# Editing a nanobody against a Micromonospora flavin reductase

The target is a flavin reductase from Micromonospora, possibly just one domain of the protein. The binding site consists mostly of loops rich in proline and other nonpolar residues, together with neighbouring stretches of helix.

Target sequence: MRRPHLPLRPLWICAACARPWPCGEARVDLVRRYADDPAGLAGHLAGLLREATTDLDWICPEPPDPATIRRRFLGWSERMRHG

Starting nanobody: EVQLVESGGGLVQPGGSLRLSCAASGRTSSILFMAWYRQAPGKGRELVAGILRKRVIEYADSVKGRFTISRDNAKNTLYLQMNSLRPEDTAVYYCVAVAPYRDPDSGRSWDLIGYWGQGTLVTVSS

Modelled complex:
């Protein structure tokens, strides 16, 4: 089994596939891990969003667009939550 | 809008060395991160080594002390010096570049996206 799809900081790309984290595989893993705790998943992703915003602001020429990065970390979980 | 072309792969005996190159073209000034990934037969891709701007930030544990990543920003070329090669290093090696992307329709949104080369095969065998 390959290494899990975890974020490569401070870039916040998937270390396994180099797509923006959370990648498709990471999203599936997160939904599965938090199957009994959807509020916990939302809280976890909100924390990671704050960390990613700080890291990307540090390494990029301009801060990331807040709506875009919020949608990347939080928007998908509302659509994937049915299991 | 970044194109990557890998070269330098080939057949080598265990204990040998190879140097991989990755020439980047297009909008190369926006590249923040470059890396080598590899994919062995029947296995998933794995990160081998990566450079953020001018600083090496990652080596896979399996290659530390044997592989050296470097980048020539003037030539927009990424290198991987592979020494003490083992049969387990047999894989297709891919160059990856990560850069900001703005949606041309919106003009205001961006994210980081990765560009991949076609890969170069390294075979380590007796």
């Amino acid at each position: 089994m390959r290494r899990p799809h975890l974020p490569l900081r401070p870039l916040w790309i998937c270390a396994a596939c180099a797509r923006p984290w959370p990648c498709g595989e990471a999203r599936v893993d997160l939904v599965r891990r938090y199957a009994d705790d959807p509020a916990g998943l939302a809280g976890h992703l909100a924390g990671l969003l704050r960390e990613a915003t700080t890291d990307l602001d540090w390494i990029c020429p301009e801060p990331p667009d807040p709506a875009t990065i919020r949608r990347r970390f939080l928007g998908w979980s509302e659509r994937m939550r049915h299991g | 809008e970044v194109q990557l072309v890998e070269s330098g792969g080939g057949l080598v005996q265990p204990g040998g060395s190879l140097r991989l190159s990755c020439a980047a073209s297009g909008r190369t000034s926006s590249i923040l991160f470059m890396a080598w990934y590899r994919q062995a037969p029947g296995k998933g891709r794995e990160l081998v080594a990566g450079i953020l701007r001018k600083r090496v930030i990652e080596y896979a544990d399996s290659v530390k002390g044997r592989f050296t990543i470097s980048r020539d920003n003037a030539k927009n070329t990424l290198y991987l010096q592979m020494n003490s090669l083992r049969p387990e290093d047999t894989a297709v090696y891919y160059c990856v570049a990560v850069a900001p992307y703005r949606d041309p329709d919106s003009g205001r949104s961006w994210d980081l996206i990765g560009y991949w080369g076609q890969g170069t095969l390294v075979t380590v065998s007796s």

All structures and binding effects here, however plausible, are computed rather than measured. Residues are numbered sequentially along each chain, not by an antibody scheme.

At the start, the binder's CDR1 and CDR2 loops meet the target around Leu11, Ile59 and Cys60, its framework lies against target Ala15, Ala16 and Ala18, and its CDR3 reaches target Glu62 and Arg72. Each mutant is made from, and compared with, the best design so far, called the working design.

## 1. Trp110Leu

Problem: Does Trp110Leu, in CDR3, improve binding to the target?

Solution: Yes, an improvement is predicted, and the edit is kept. Tryptophan packs against target Cys60, Pro63 and Pro64 and hydrogen-bonds to the Pro63 backbone. Leucine gives this up, but both it and binder Ser109 form backbone-to-backbone hydrogen bonds with target Asp65. The smaller side chain may let the two main chains pair.

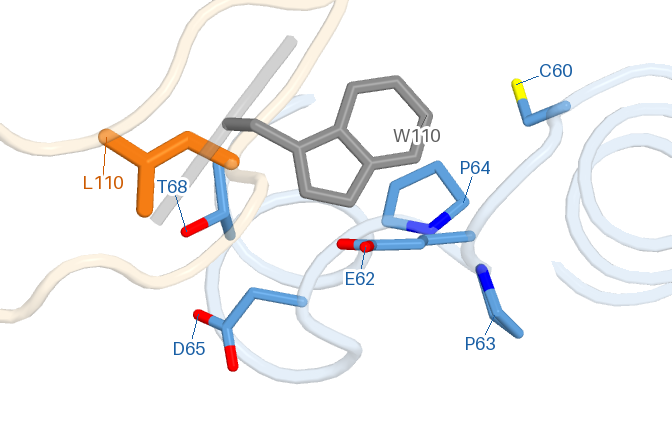
Trp110Leu, with the old side chain gray, the new one orange, and target residues including Pro63, Pro64 and Asp65 blue. The close-ups each come from a single predicted structure, whose polar contacts are dashed; the description keeps to bonds found in a majority of the models.

## 2. Asp111Gly

Problem: What's the likely effect of Asp111Gly in CDR3?

Solution: A loss in predicted binding, so aspartate stays. It forms a salt bridge with target Arg72 and rests against target Ile69, whereas glycine holds no steady contact. Binder Phe33 and Val98 also lose their packing on target Ile13. Removing the side chain probably loosens the loop.

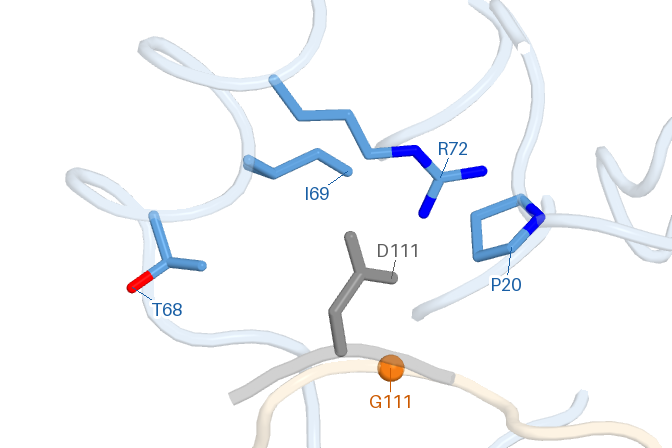
Asp111Gly with target Pro20, Thr68, Ile69 and Arg72.

## 3. Leu112Trp

Problem: What verdict would you give the CDR3 edit Leu112Trp?

Solution: Very unfavourable; predicted binding falls sharply, and the edit is dropped. Leucine contacts target Leu56. Tryptophan adds target Leu11, Ile13 and Cys60, with a hydrogen bond to the Leu11 backbone, but binder Leu110 loses its backbone bond to target Asp65. The bulky ring may gain its contacts by pushing the loop out of place.

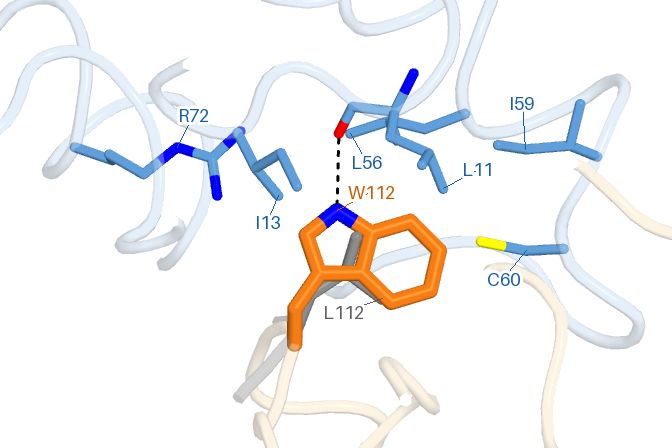
Leu112Trp among target Leu11, Ile13, Leu56 and Cys60.

## 4. Ser109His

Problem: Does the CDR3 mutant Ser109His bind more tightly or more loosely than the working design?

Solution: More tightly, by prediction, and it becomes the working design. Histidine retains serine's backbone bond to target Asp65, adds hydrogen bonds with Glu62, and packs along Cys60, Glu62, Pro63 and Pro64. A flat, polar ring seems to suit this target loop, which offers both proline surfaces and backbone groups.

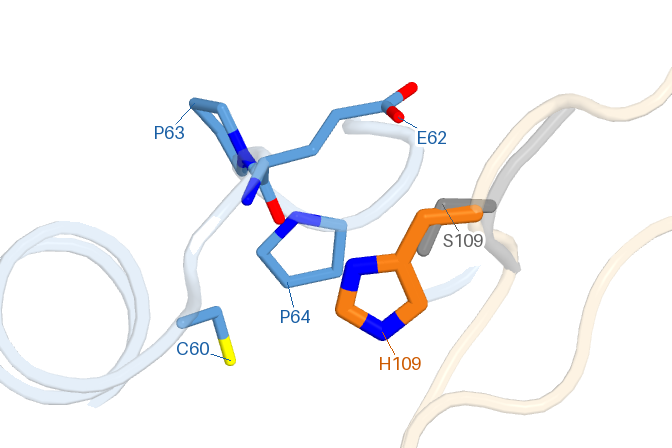
Ser109His with target Cys60, Glu62, Pro63 and Pro64.

## 5. Arg53Met/Val96Tyr

Problem: Is Arg53Met/Val96Tyr, in CDR2 and CDR3, an improvement?

Solution: No; predicted binding is about the same, and neither edit is kept. Methionine still packs against target Ile59 but lacks arginine's hydrogen bond to its backbone. Tyrosine packs against target Ala18 and bonds to its backbone, where valine only grazes it. A loss and a gain may cancel, though neither edit is tested alone.

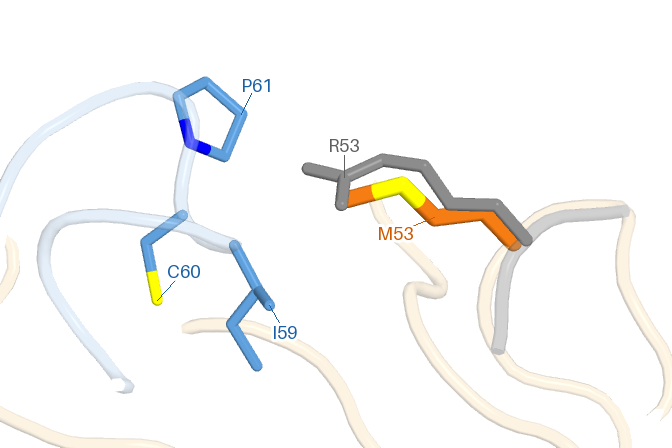
Arg53Met with target Ile59, Cys60 and Pro61.

## 6. Ile57Arg

Problem: What is Ile57Arg, in CDR2, likely to do?

Solution: It is expected to weaken binding, so isoleucine stays. Isoleucine only brushes target Arg9, Pro10 and Leu11, and arginine finds no steady partner. A positive charge near target Arg9 could be unwelcome, but the contacts do not clearly explain the loss.

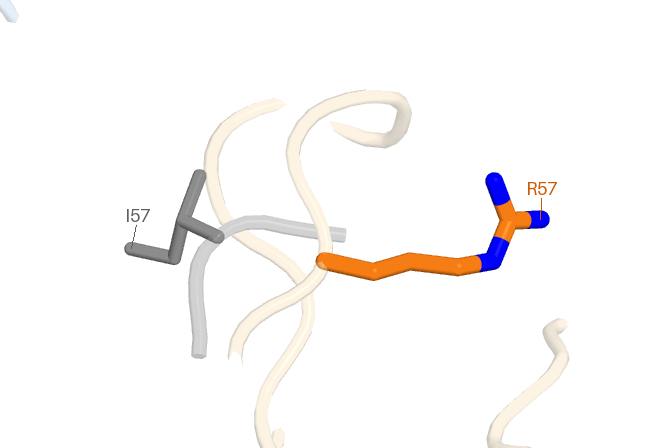
Ile57Arg, with the old binder laid onto the new pose and no target residue close enough to draw.

## 7. Asp111Glu

Problem: What is the verdict on Asp111Glu in CDR3?

Solution: Favourable; predicted binding goes up, and the edit is carried forward. Glutamate preserves the salt bridge to target Arg72, while its packing shifts from target Ile69 to Pro20. Binder Val98 and Leu112 regain target Ile13 and Leu11, respectively. The extra methylene may give CDR3 room to settle while still reaching the arginine.

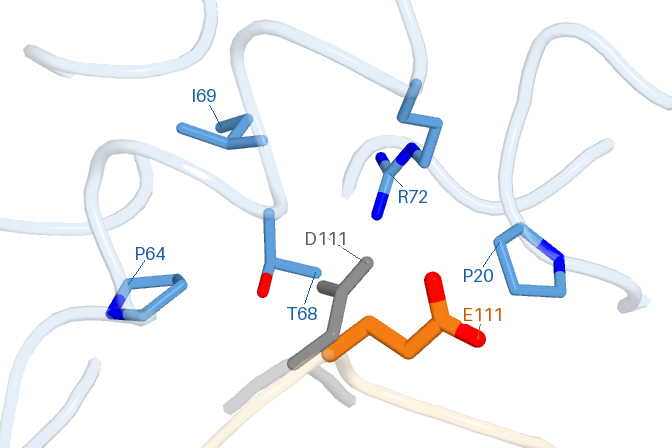
Asp111Glu with target Pro20, Ile69 and Arg72.

## 8. His109Lys

Problem: Does His109Lys, in CDR3, tighten or loosen binding?

Solution: It is predicted to loosen binding greatly, and histidine stays. Histidine's packing and hydrogen bonds along the target loop from Cys60 to Asp65 disappear, and lysine lies against target Thr68 instead. A flexible, positive chain apparently cannot replace the ring, even beside an acidic loop.

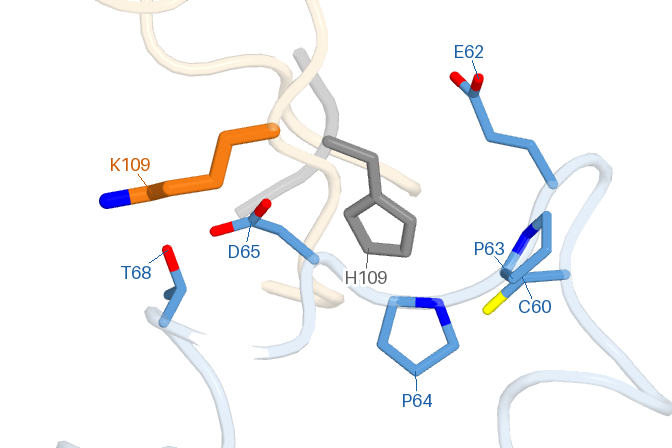
His109Lys with target Cys60, Glu62 to Asp65, and Thr68.

## 9. Val96Asp

Problem: Does Val96Asp, at the base of CDR3, improve binding?

Solution: No, a large regression is predicted, and the edit is discarded. Valine makes only glancing contact with target Ala18; aspartate makes no steady contact, and binder Glu111 leaves target Pro20. These small changes hardly explain so large a loss. One possibility is the cost of placing a charge in a sheltered, nonpolar spot.

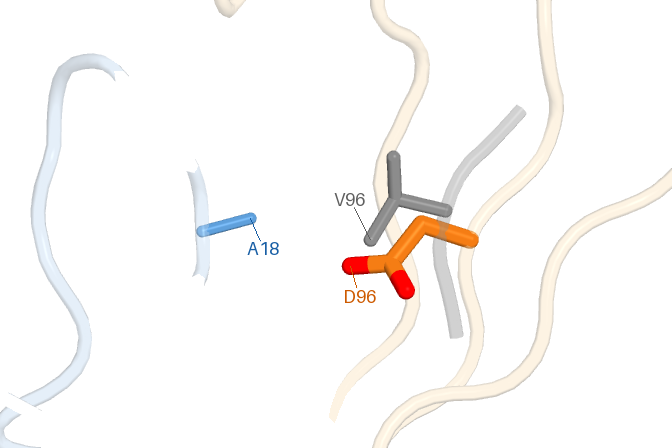
Val96Asp with target Ala18.

## 10. Leu112Lys

Problem: What's the likely effect of Leu112Lys in CDR3?

Solution: A large loss in predicted binding, so leucine remains. In the working design it sits against target Leu11, Leu56 and Cys60. The lysine mutant cannot be placed on the target with confidence, so its contacts are unknown. This hydrophobic patch presumably offers a charge nothing in return for shedding water.

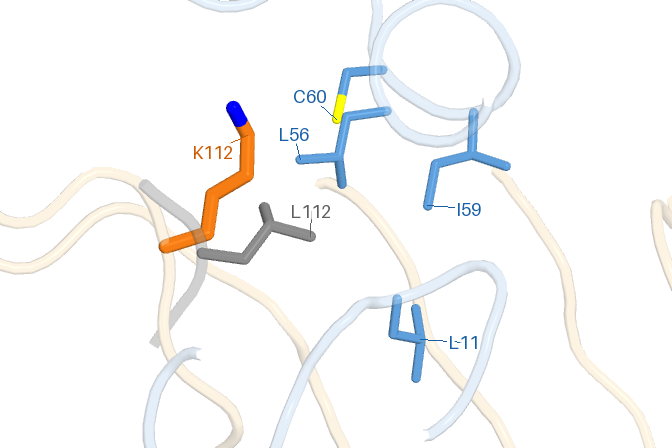
Leu112Lys with target Leu11, Leu56, Ile59 and Cys60.

## 11. Leu32Ile

Problem: How would you judge Leu32Ile in CDR1?

Solution: Neutral; predicted binding is flat, and the working design is unchanged. Leucine touches target Cys60, whereas isoleucine touches target Leu11. Trading one nonpolar contact for another seems an even exchange.

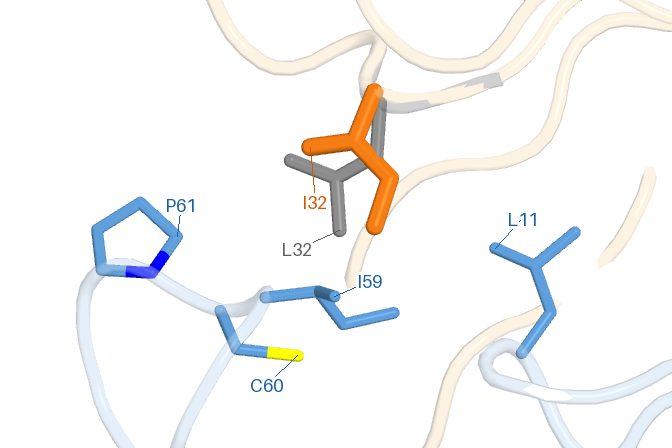
Leu32Ile with target Leu11, Ile59, Cys60 and Pro61.

## 12. His109Asn

Problem: Is the CDR3 mutant His109Asn a tighter or a looser binder than the working design?

Solution: Far looser, by prediction, so it is set aside. Asparagine merely skims target Glu62 and Asp65, losing histidine's hydrogen bonds and its packing against target Cys60, Pro63 and Pro64. An amide can mimic some of histidine's hydrogen bonding, so the result suggests that the ring's shape matters too.

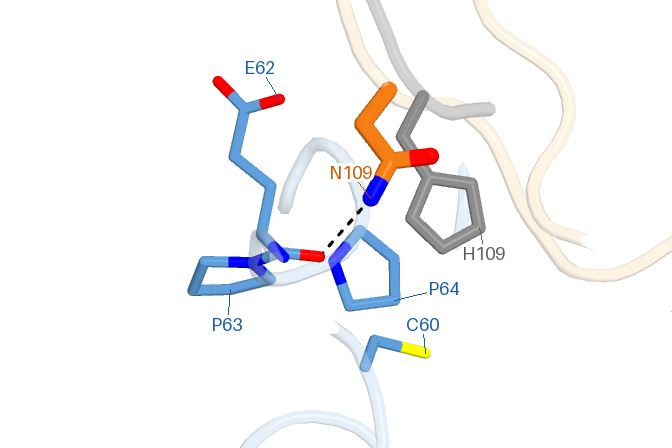
His109Asn with target Cys60, Glu62, Pro63 and Pro64.

## 13. Arg102Gln

Problem: Does Arg102Gln, in CDR3, make for better binding?

Solution: No, modelled binding is much worse, and arginine is retained. Its salt bridge to target Glu62 vanishes, and glutamine finds no lasting contact. Binder His109 also loses its bond to the Glu62 backbone, and binder Glu111 its bridge to target Arg72. Arg102 may therefore brace much of CDR3.

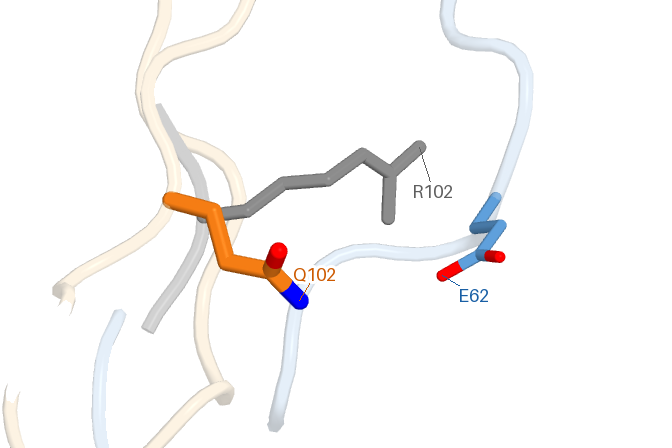
Arg102Gln with target Glu62.

## 14. Glu58Ala/Gly114Ser

Problem: What effect is likely from Glu58Ala/Gly114Ser, in CDR2 and CDR3?

Solution: A gain in predicted binding, and both edits join the working design. Binder position 58 only grazes target Leu8 either way. Serine packs against target Ala18 and hydrogen-bonds to its backbone, where glycine scarcely reaches. Binder Leu47 also gains a backbone bond with target Ala15. The contacts point to serine, but this mutant alone cannot separate the edits.

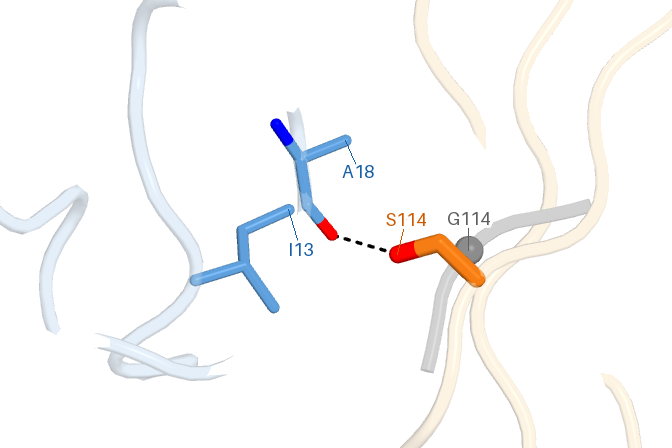
Gly114Ser with target Ile13 and Ala18.

## 15. Ser114Gly

Problem: What verdict goes to Ser114Gly, which restores glycine while leaving binder Ala58 in place?

Solution: Unfavourable; predicted binding goes down, so serine stays. The packing and hydrogen bond at target Ala18 fade to a light touch, and the bond between binder Leu47 and target Ala15 is lost. This reversal isolates Ser114 as a contributor, probably because it helps secure that target loop.

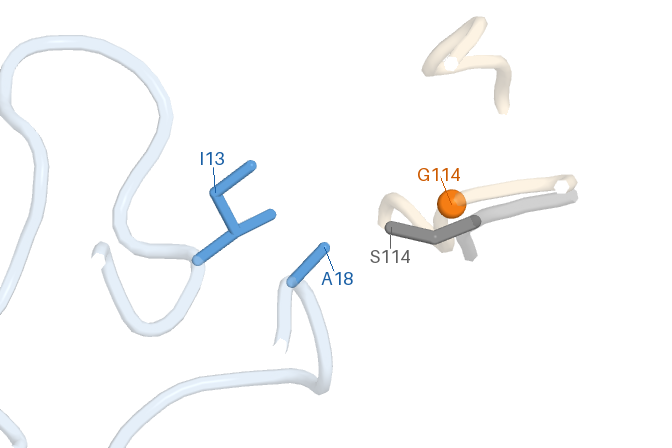
Ser114Gly with target Ile13 and Ala18.

## 16. His109Asp

Problem: Does the CDR3 mutant His109Asp hold the target more tightly or more loosely?

Solution: More loosely, as modelled, and the edit is rejected. Aspartate abandons histidine's contacts with target Cys60 and Glu62 to Pro64, and sits against the like charge of target Asp65. Binder Leu110 loses its hold on Asp65, and binder Glu111 its bridge to target Arg72. Lost packing and repulsion plausibly both contribute.

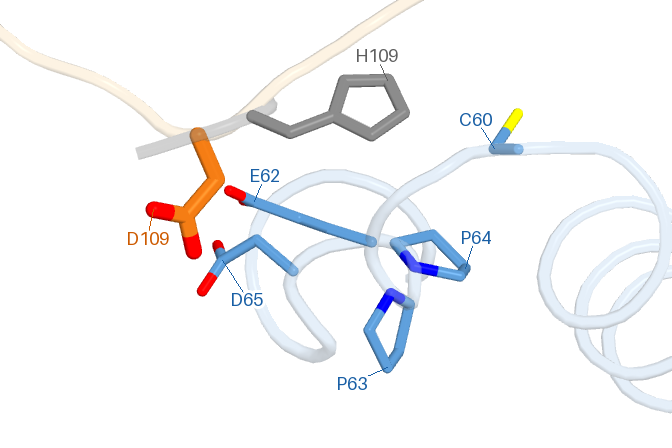
His109Asp with target Cys60 and Glu62 to Asp65.

## 17. Arg53Lys/Leu110Glu

Problem: Does Arg53Lys/Leu110Glu, in CDR2 and CDR3, improve on the working design?

Solution: No, a regression is predicted, and neither edit is kept. Lysine lacks arginine's hydrogen bond to the target Ile59 backbone. Glutamate loses leucine's packing and backbone bond with target Asp65 and only brushes Thr68, while binder His109 loses its hydrogen bonds with target Glu62. The acidic target loop may repel glutamate, but either edit could be responsible.

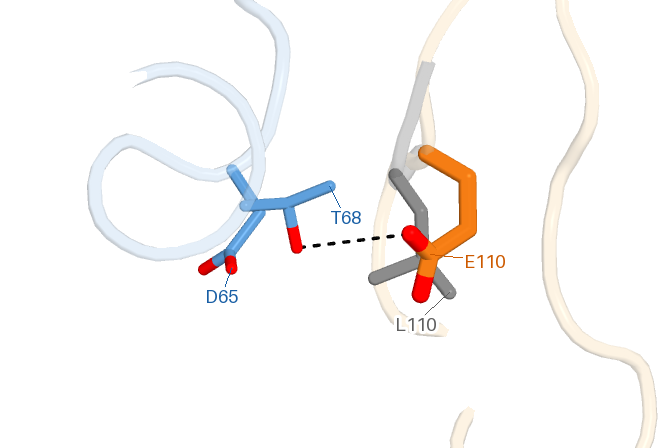
Leu110Glu with target Asp65 and Thr68.

## 18. Glu111Gln

Problem: What's the likely effect of Glu111Gln in CDR3?

Solution: No real change in predicted binding, so glutamate stays. Glutamine exchanges the salt bridge to target Arg72 and contact with Thr68 for packing on target Pro20. Binder Leu110 shifts from target Asp65 to Thr68. Since glutamine matches glutamate, while aspartate and glycine do less well, length may matter more here than charge.

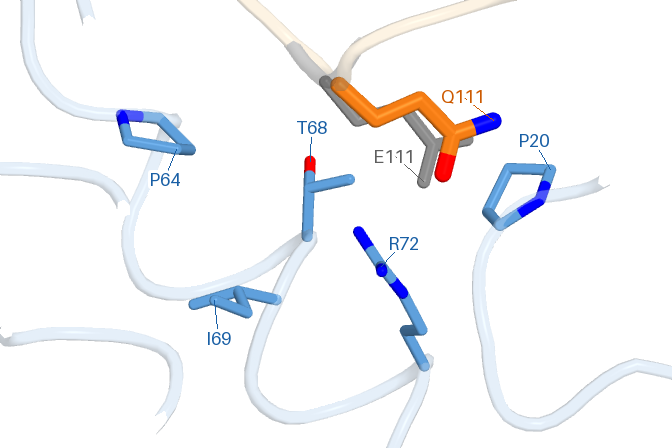
Glu111Gln with target Pro20, Thr68 and Arg72.

## The resulting design

The best design overall is mutant 14, which carries Glu58Ala/Ser109His/Trp110Leu/Asp111Glu/Gly114Ser. It is predicted to bind far better than the starting nanobody, and its interface is modelled with confidence.

Final sequence: EVQLVESGGGLVQPGGSLRLSCAASGRTSSILFMAWYRQAPGKGRELVAGILRKRVIAYADSVKGRFTISRDNAKNTLYLQMNSLRPEDTAVYYCVAVAPYRDPDSGRHLELISYWGQGTLVTVSS

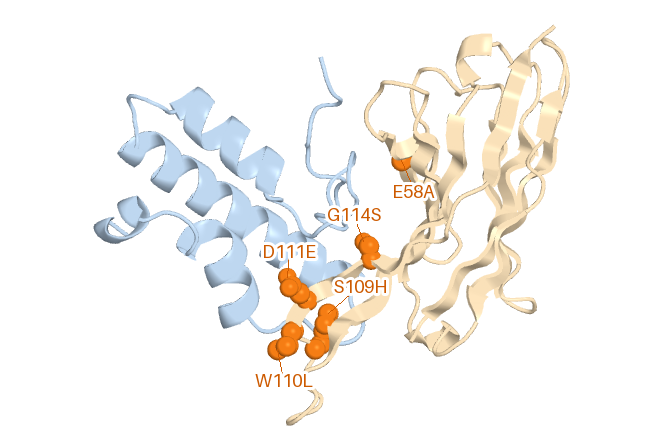
The whole final complex, with the target pale blue, the binder pale orange and the side chains that differ from the start as orange spheres.

## What does this target want from a binder?

The predictions favour a CDR3 fitted closely to the target loop from Cys60 to Asp65. That means histidine at binder position 109 for packing and hydrogen bonds, arginine at 102 to pair with target Glu62, and leucine rather than tryptophan at 110, where the backbone meets target Asp65. Position 111 does best with a longer polar side chain, glutamate or glutamine, and 112 with a moderately sized nonpolar one, leucine, against target Leu56 and Cys60.

On the target loop from Leu8 to Ala18, the predictions favour serine over glycine at binder position 114, bonding to the target's backbone. Binder Phe33, Tyr37, Leu47, Leu52, Val98 and Trp116 also pack here, although no edit tests them.

The changes to avoid are lysine, asparagine or aspartate at binder position 109, extra bulk or positive charge at 112, glutamine at 102, aspartate at 96, arginine at 57, glycine at 111 or 114, and the pair Arg53Lys/Leu110Glu. Extra contacts at one position do not ensure better predicted binding, especially when they come at a neighbour's expense.